User: The target is a Stenotrophomonas peptidase S24/S26A/S26B/S26C domain-containing protein: MTPIVHQPSPPAIGQTPDAHSEFSDTARWATVALTDSQNAPRYVPGDVLVIDLEVTEFRGDALYAVEIDGEALIRYVQVRPAGLYVYALSGIYEGHTIPRAALRVLGLVTYANTLRRV

The starting binder is a nanobody: QVQLQESGGGLVQPGGSLRLSCAASGLTIPFGAMSWYRQAPGKERELVATTFLRSGSTQYADSVKGRFTISRDNAKNTVSLQMNSLKPEDTAVYYCNLRDTLNPGKPEYWGQGTQVTVSS

Folding the sequences together gives this model.
């Protein structure tokens, strides 16, 4: 089984951060190439997310990998008066407010390497 | 290249136990699920048990709850199915499956199968 490998940015004429070597510890960091548009327009197919797997609970409003009914999903989670609001940025799926104890966090999205057509 | 190798099948008497193992090689999927399916002659392949590799969550078919236990050996990247209180209706070829839960459009990976026969 080959790990999902993010495509590195083409070498820039200037400096390119070496984010991949910083995230080589696969016990802590997951690298995921997106295949859907659920968090468009900010994140689109082909974008690569780096996920901190040590984050296993809600740590504030952010983008997370969460588990719902056995599926891993990339979702924004936001504090609301009635609980935690879980949604995808595109709005193609209806967001939900759930109790904090019901949220199953797989990791925190900490970095994205995005490719845009010029 | 992903390869799944099942082992541990065999012939056992009703009420007996077997432990199946599935070793995965070649690839790591960050948010993977490993499952056991079975297929009896003339029947469709059915899901038996699943373990979600990141969370450790498990799911079981109603027909095996309380009798079968799926577990993972993290050191060996191996998933096992402990089958207790076996019945003749558990007779089937058992297949190991690996899939990416984040990207369900990606191909699933299947083993070759191992035969389990429960017969007096």
């Amino acid at each position: 089984m080959t790990p999902i490998v993010h495509q590195p940015s083409p070498p820039a004429i200037g400096q390119t951060p070496d984010a991949h070597s910083e995230f080589s510890d696969t016990a802590r960091w997951a690298t995921v190439a997106l295949t859907d548009s659920q968090n468009a327009p900010r994140y689109v197919p082909g974008d690569v997310l780096v996920i901190d797997l040590e984050v296993t609970e809600f740590r504030g409003d952010a983008l997370y990998a969460v588990e719902i009914d056995g599926e891993a999903l990339i979702r924004y989670v936001q504090v609301r008066p009635a609980g935690l609001y879980v949604y995808a940025l595109s709005g193609i799926y209806e967001g939900h407010t759930i109790p904090r104890a019901a949220l199953r966090v797989l990791g925190l999205v900490t970095y994205a390497n995005t490719l845009r057509r010029v | 290249q992903v390869q799944l190798q099942e082992s541990g099948g065999g012939l056992v008497q009703p009420g007996g136990s077997l432990r199946l193992s599935c070793a995965a090689s070649g690839l790591t999927i960050p948010f993977g699920a490993m499952s056991w399916y079975r297929q009896a002659p003339g029947k469709e392949r059915e899901l038996v048990a699943t373990t979600f590799l990141r969370s450790g969550s498990t799911q079981y078919a109603d027909s095996v709850k309380g009798r079968f236990t799926i577990s993972r050996d993290n050191a060996k990247n191996t998933v096992s199915l402990q089958m207790n209180s076996l019945k003749p209706e558990d007779t089937a070829v058992y297949y190991c499956n690996l899939r990416d839960t984040l990207n369900p459009g990606k191909p699933e990976y299947w083993g070759q199968g191992t035969q389990v026969t429960v017969s007096s």

Where do they meet?

Expert: Structures and outcomes here are all computed, with binding changes reflecting how a model judges each variant's interface. Numbering is sequential, without an antibody scheme.

The site is built from strands and neighboring loops. The binder's F31, in CDR1, sits in a hydrophobic patch including target I51, L53, A65, A72 and L106. In CDR2, S55 and S57 hydrogen-bond to target E67. In CDR3, L102 lies against target V32, A72, L73 and I74.

User: Gain, loss or no change from the binder edits L27->Y/F52->Y?

Expert: A predicted gain, making this the current lead. Position 27, in CDR1, has no lasting target contact either way, and Y52, in CDR2, rests on target G70 as phenylalanine does. The pose shifts and binder F31 leaves target V32, but the contacts don't explain the gain.

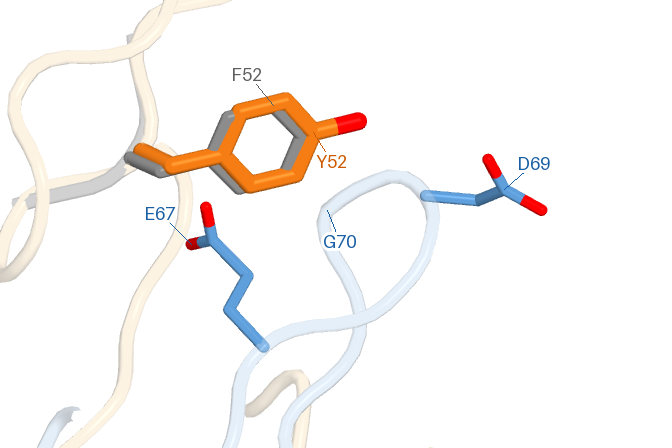
F52->Y near target E67, D69 and G70, with the old side chain gray, the new one orange and target residues blue. Throughout, dashed lines are the polar contacts of just the one model drawn; the description keeps to bonds found in a majority of the models.

User: Can Y27->V/P30->Q be regarded as beneficial for engaging the target?

Expert: No, it is predicted to be detrimental. Position 27 still makes no stable contact. Q30 keeps proline's contact with target A30 and adds a hydrogen bond to target T26's backbone as the pose shifts. Losing proline's rigidity in CDR1 may outweigh that bond.

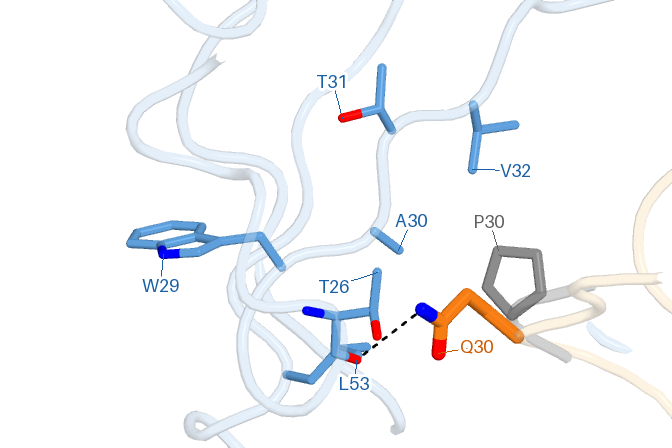
P30->Q near target T26, A30 and V32.

User: What's the binding outcome of Y27->F/F31->Y/Y52->N?

Expert: A large predicted reduction, with no reliable placement of the binder. Y31 may force a hydroxyl into the target's hydrophobic patch, while N52 removes the ring lying on target G70. Position 27 has no contact to lose.

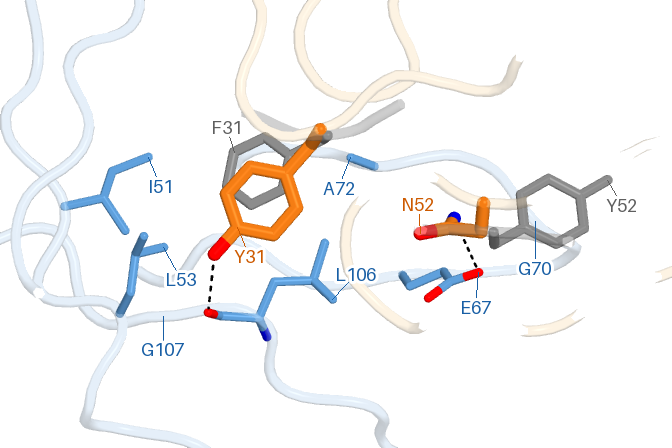
F31->Y/Y52->N near target I51, L53, G70 and L106.

User: Predict the consequence of S57->N/T101->P for target engagement.

Expert: Probably much weaker engagement, and the model cannot settle on a pose. In the current lead, S57 hydrogen-bonds to target E67, and T101, in CDR3, touches target E71 and bonds to target A72's backbone. Proline lacks both a hydroxyl and a backbone NH, so it may break that link.

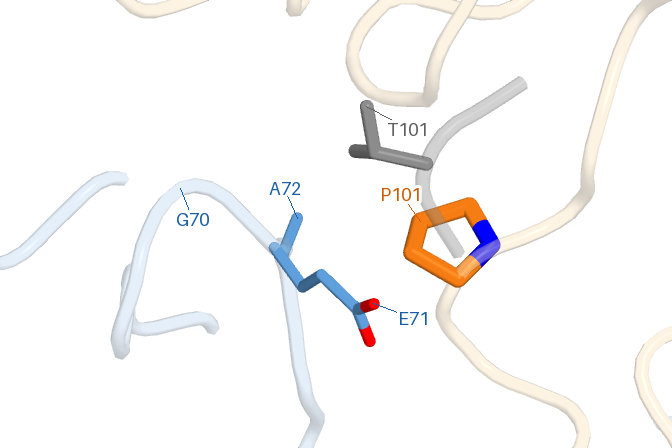
T101->P near target G70, E71 and A72.

User: Gain, loss or no change from S55->K/T101->F?

Expert: A large predicted loss, leaving the pose uncertain. Lysine could complement target E67's charge, but may be too long to replace serine's close hydrogen bond. Phenylalanine also adds considerable bulk beside target E71 and A72.

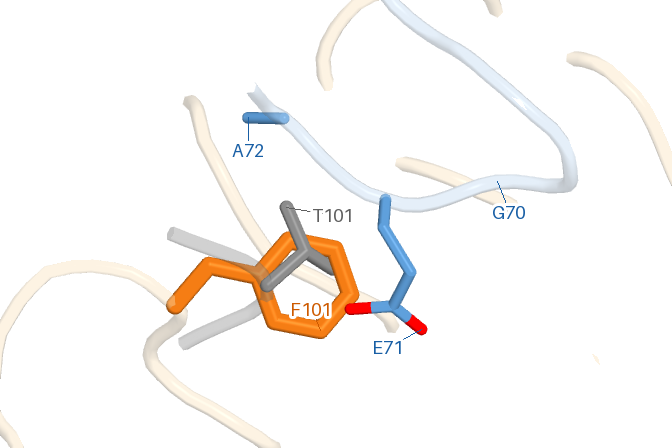
T101->F overlaid on the earlier pose, near target G70, E71 and A72.

User: Can Y27->L/M34->I/R54->S be considered beneficial?

Expert: No, it is predicted to be strongly detrimental, with no dependable pose. Only R54, in CDR2, has a persistent contact in the current lead, against target L106, which serine may be too short to reach. I34 could also disturb the nanobody's core.

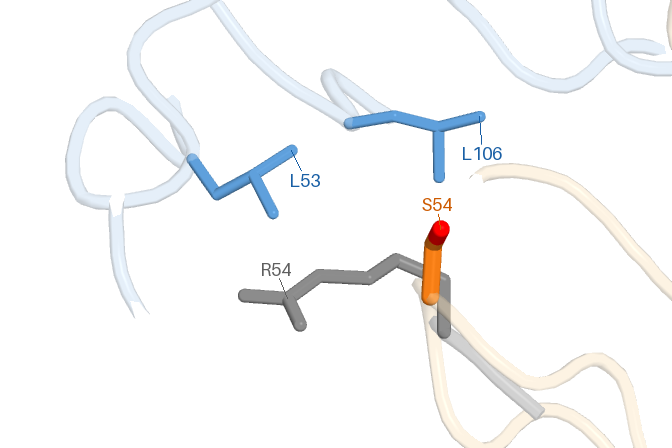
R54->S near target L53 and L106.

User: What's the binding outcome of Y27->L/T101->I/P107->E?

Expert: A predicted improvement, and this becomes the current lead. Positions 27 and 107, the latter in CDR3, stay out of steady contact. I101 keeps threonine's branched shape but is more hydrophobic, nestling against both target E71 and A72 with a backbone-to-backbone bond to A72.

As the pose shifts, binder N103 gains hydrogen bonds to target Q38 and E71, and Y52 reaches target E67, although R99 loses its salt bridge to target E71. A better-seated CDR3 is a plausible reason, but no edit earns sole credit.

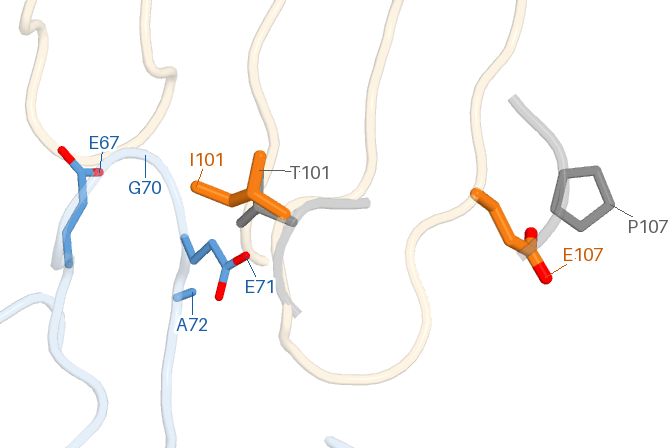
T101->I/P107->E with target E67, G70, E71 and A72.

User: Predict the consequence of F31->I/S55->D.

Expert: Probably much weaker engagement, in a different pose. I31 abandons the hydrophobic patch for target Y76 and L89, and D55 pairs with target R80 instead of bonding to E67. In the original site, isoleucine might underfill the patch and aspartate would likely repel E67.

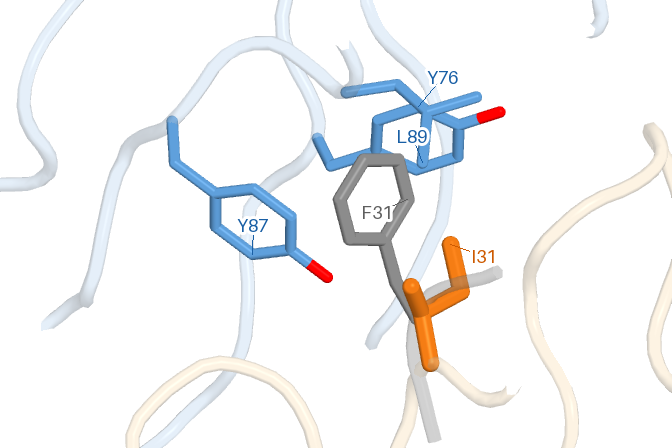
F31->I with the old binder overlaid on the new pose, near target Y76, Y87 and L89.

User: Gain, loss or no change from G32->A/G105->S?

Expert: A large predicted gain, so both edits enter the current lead. Neither position steadily touches the target before or after, and binder K106 even loses its salt bridge to target E71. Contacts don't account for this, but replacing flexible glycines may hold CDR1 and CDR3 in their binding shapes.

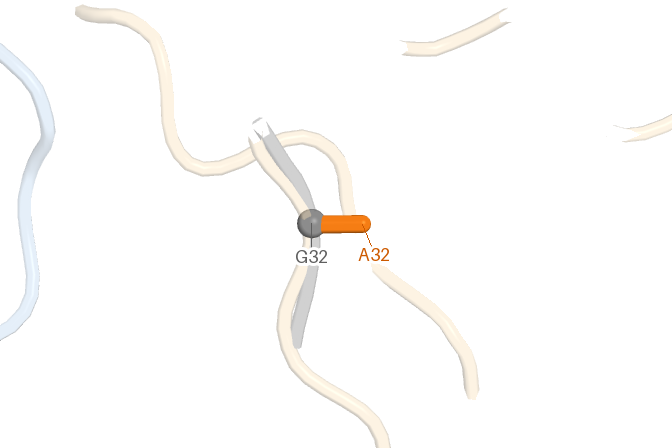
G32->A, with no target residue close enough to draw.

User: Is Y52->E/R54->H/S55->P beneficial for engagement?

Expert: No, it is predicted to be very detrimental. E52 replaces a ring resting on target E67 and G70 with a negative charge beside E67, which is probably repulsive. H54 gives up target L53 and only grazes E67 and R104. P55 loses serine's bond to target E67 and its contact with R104.

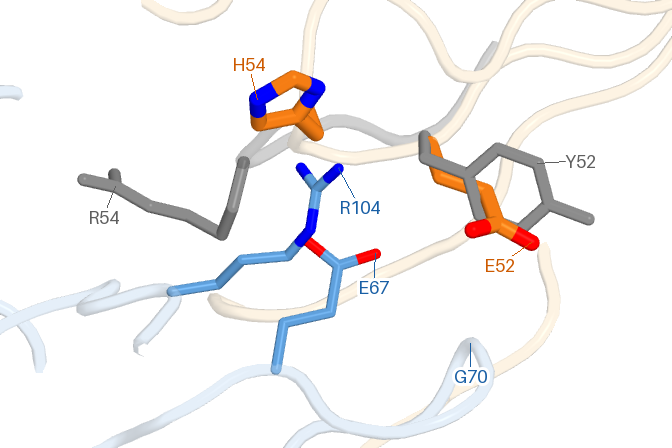
R54->H/Y52->E with the old binder overlaid on the new pose, near target E67, G70 and R104.

User: What's the binding outcome of F31->T/N103->K?

Expert: A large predicted reduction, with a shifted pose. Small, polar T31 retains only target L106 from the hydrophobic patch. K103 merely brushes target T31, giving up asparagine's bonds to target Q38, E71 and the A72 backbone. Two likely anchors weaken together.

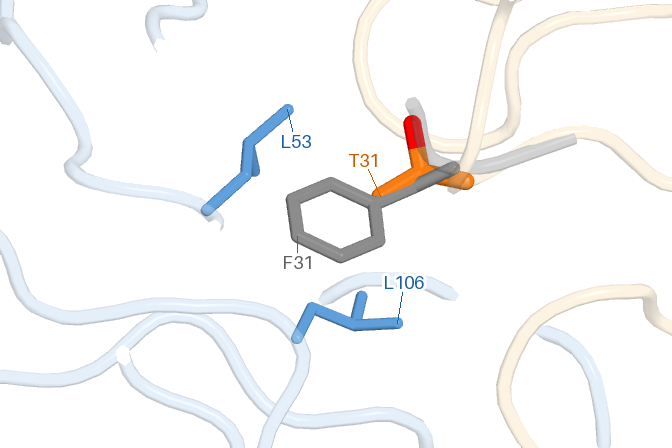
F31->T with the old binder overlaid on the new pose, near target L53 and L106.

User: Predict the consequence of Y52->N/P104->K.

Expert: Probably much weaker engagement. N52 hydrogen-bonds to target E67 but no longer covers G70. K104, in CDR3, loses proline's contact with target D36 and hardly reaches E71. Neighboring N103 loses its bonds to target Q38 and E71, suggesting that proline helps position it.

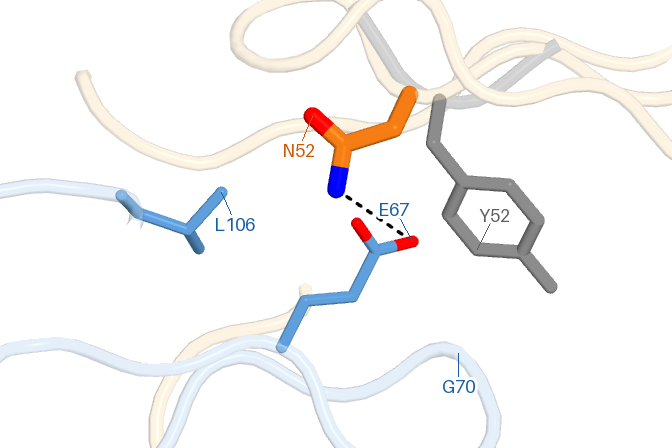
Y52->N near target E67, G70 and L106.

User: Gain, loss or no change from Y52->F/E107->P?

Expert: A large predicted loss, though both edits restore starting residues. F52 keeps tyrosine's contacts with target E67 and G70, and position 107 still has none. However, binder N103 trades its bonds to target Q38, E71 and A72 for one to T35. Proline may reshape CDR3 from a distance, though the missing hydroxyl could also matter.

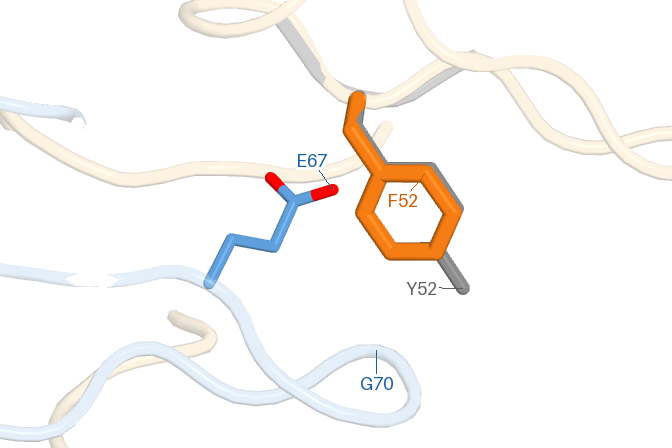
Y52->F near target E67 and G70.

User: Can I101->Y/L102->T be regarded as beneficial?

Expert: No, it is predicted to be highly detrimental, and no convincing pose emerges. Tyrosine may fit poorly where isoleucine meets target E71 and A72, while threonine offers less nonpolar surface than leucine to target V32, A72 and I74.

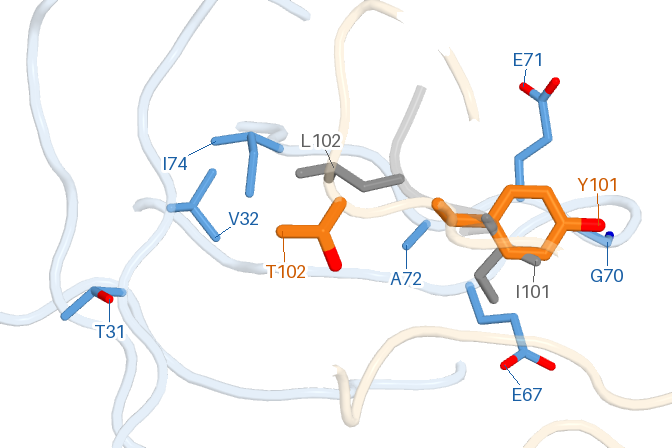
I101->Y/L102->T overlaid on the earlier pose, near target V32, E71, A72 and I74.

User: What's the binding outcome of F31->W/I101->Y?

Expert: A large predicted reduction, without a trustworthy pose. Binder F31 and I101 both touch target A72 in the current lead, so enlarging both may overcrowd that part of the site.

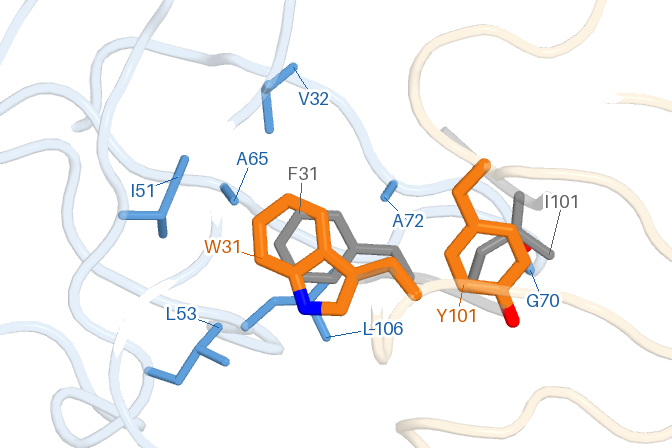
F31->W/I101->Y near target I51, L53, A72 and L106.

User: Predict the consequence of Y52->R/N103->G.

Expert: Probably much weaker engagement. R52 keeps contact with target E67 and G70 and adds a bond to G70's backbone. G103 preserves the backbone link to target A72, but loses the bonds to Q38 and E71 and the contact with L73. That suggests asparagine's side chain matters.

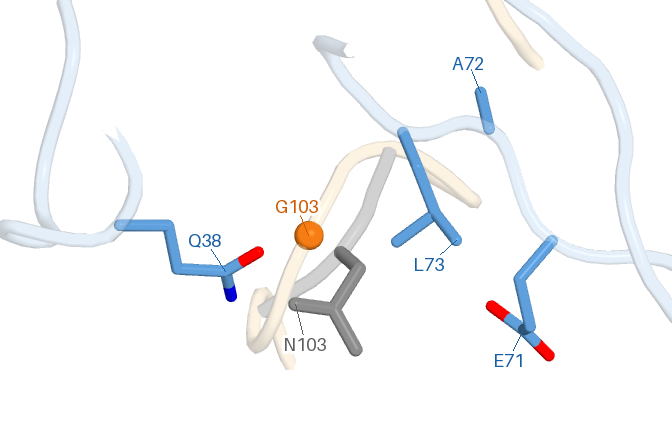
N103->G near target Q38, E71, A72 and L73.

User: Gain, loss or no change from S55->G/L102->S/P104->F?

Expert: A large predicted loss, with the binder's placement unresolved. G55 removes the hydroxyl available to target E67, S102 removes hydrophobic bulk beside target V32 and I74, and F104 replaces a rigid proline beside target D36. Any of these could contribute.

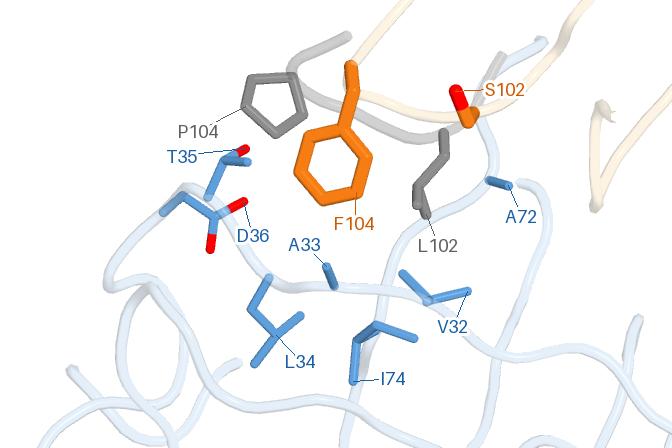
P104->F/L102->S near target V32, D36, A72 and I74.

User: Can Y52->R/I101->F be regarded as beneficial?

Expert: No, it is predicted to be markedly detrimental. R52 bonds to target G70's backbone but loses contact with E67, and binder S55 leaves target R104. F101 keeps isoleucine's contacts and also reaches target L106, so a ring can fit here. The contacts don't clearly explain so large a drop.

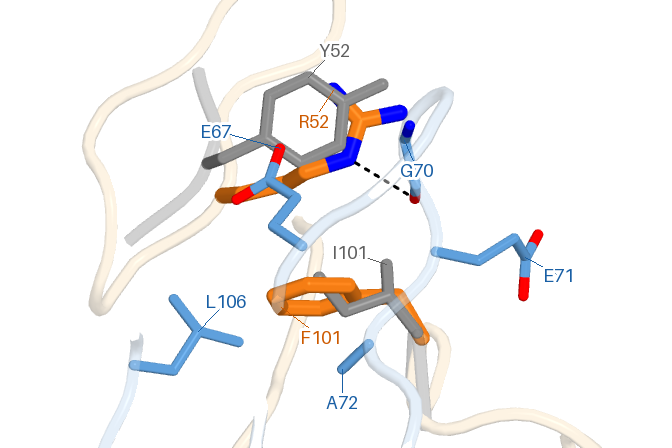
I101->F/Y52->R near target E67, G70, E71, A72 and L106.

User: Which design is best overall?

Expert: The current lead, carrying G32->A/F52->Y/T101->I/G105->S/P107->E, with position 27 back to leucine. Its interface is confidently modelled, and it is predicted to bind far better than the start: QVQLQESGGGLVQPGGSLRLSCAASGLTIPFAAMSWYRQAPGKERELVATTYLRSGSTQYADSVKGRFTISRDNAKNTVSLQMNSLKPEDTAVYYCNLRDILNPSKEEYWGQGTQVTVSS

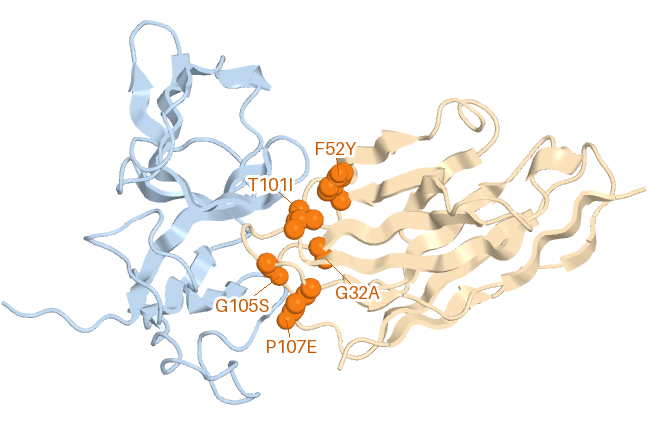
The final complex, with the target pale blue, the binder pale orange and side chains differing from the start as orange spheres.

User: What does this target want from a binder?

Expert: The predictions favor two hydrophobic anchors: phenylalanine at binder position 31, against target I51, L53, A65, A72 and L106, and leucine at 102, against target V32, A72 and I74. In CDR3, they favor branched, nonpolar I101 and the amide of N103, both linked to target A72's backbone, with N103 also bonding to target Q38 and E71. In CDR2, they favor Y52 over target E67 and G70, the long R54 against L53, and small, polar S55 bonding to E67.

Loop shape seems to matter too, with P30, A32, P104, S105 and E107 all in the favored design. The predictions disfavor acidic residues facing target E67, resized or polar anchors, and rings at 101, and extra hydrogen bonds alone do not ensure a gain. Because every trial combines edits, each single-position preference remains an inference.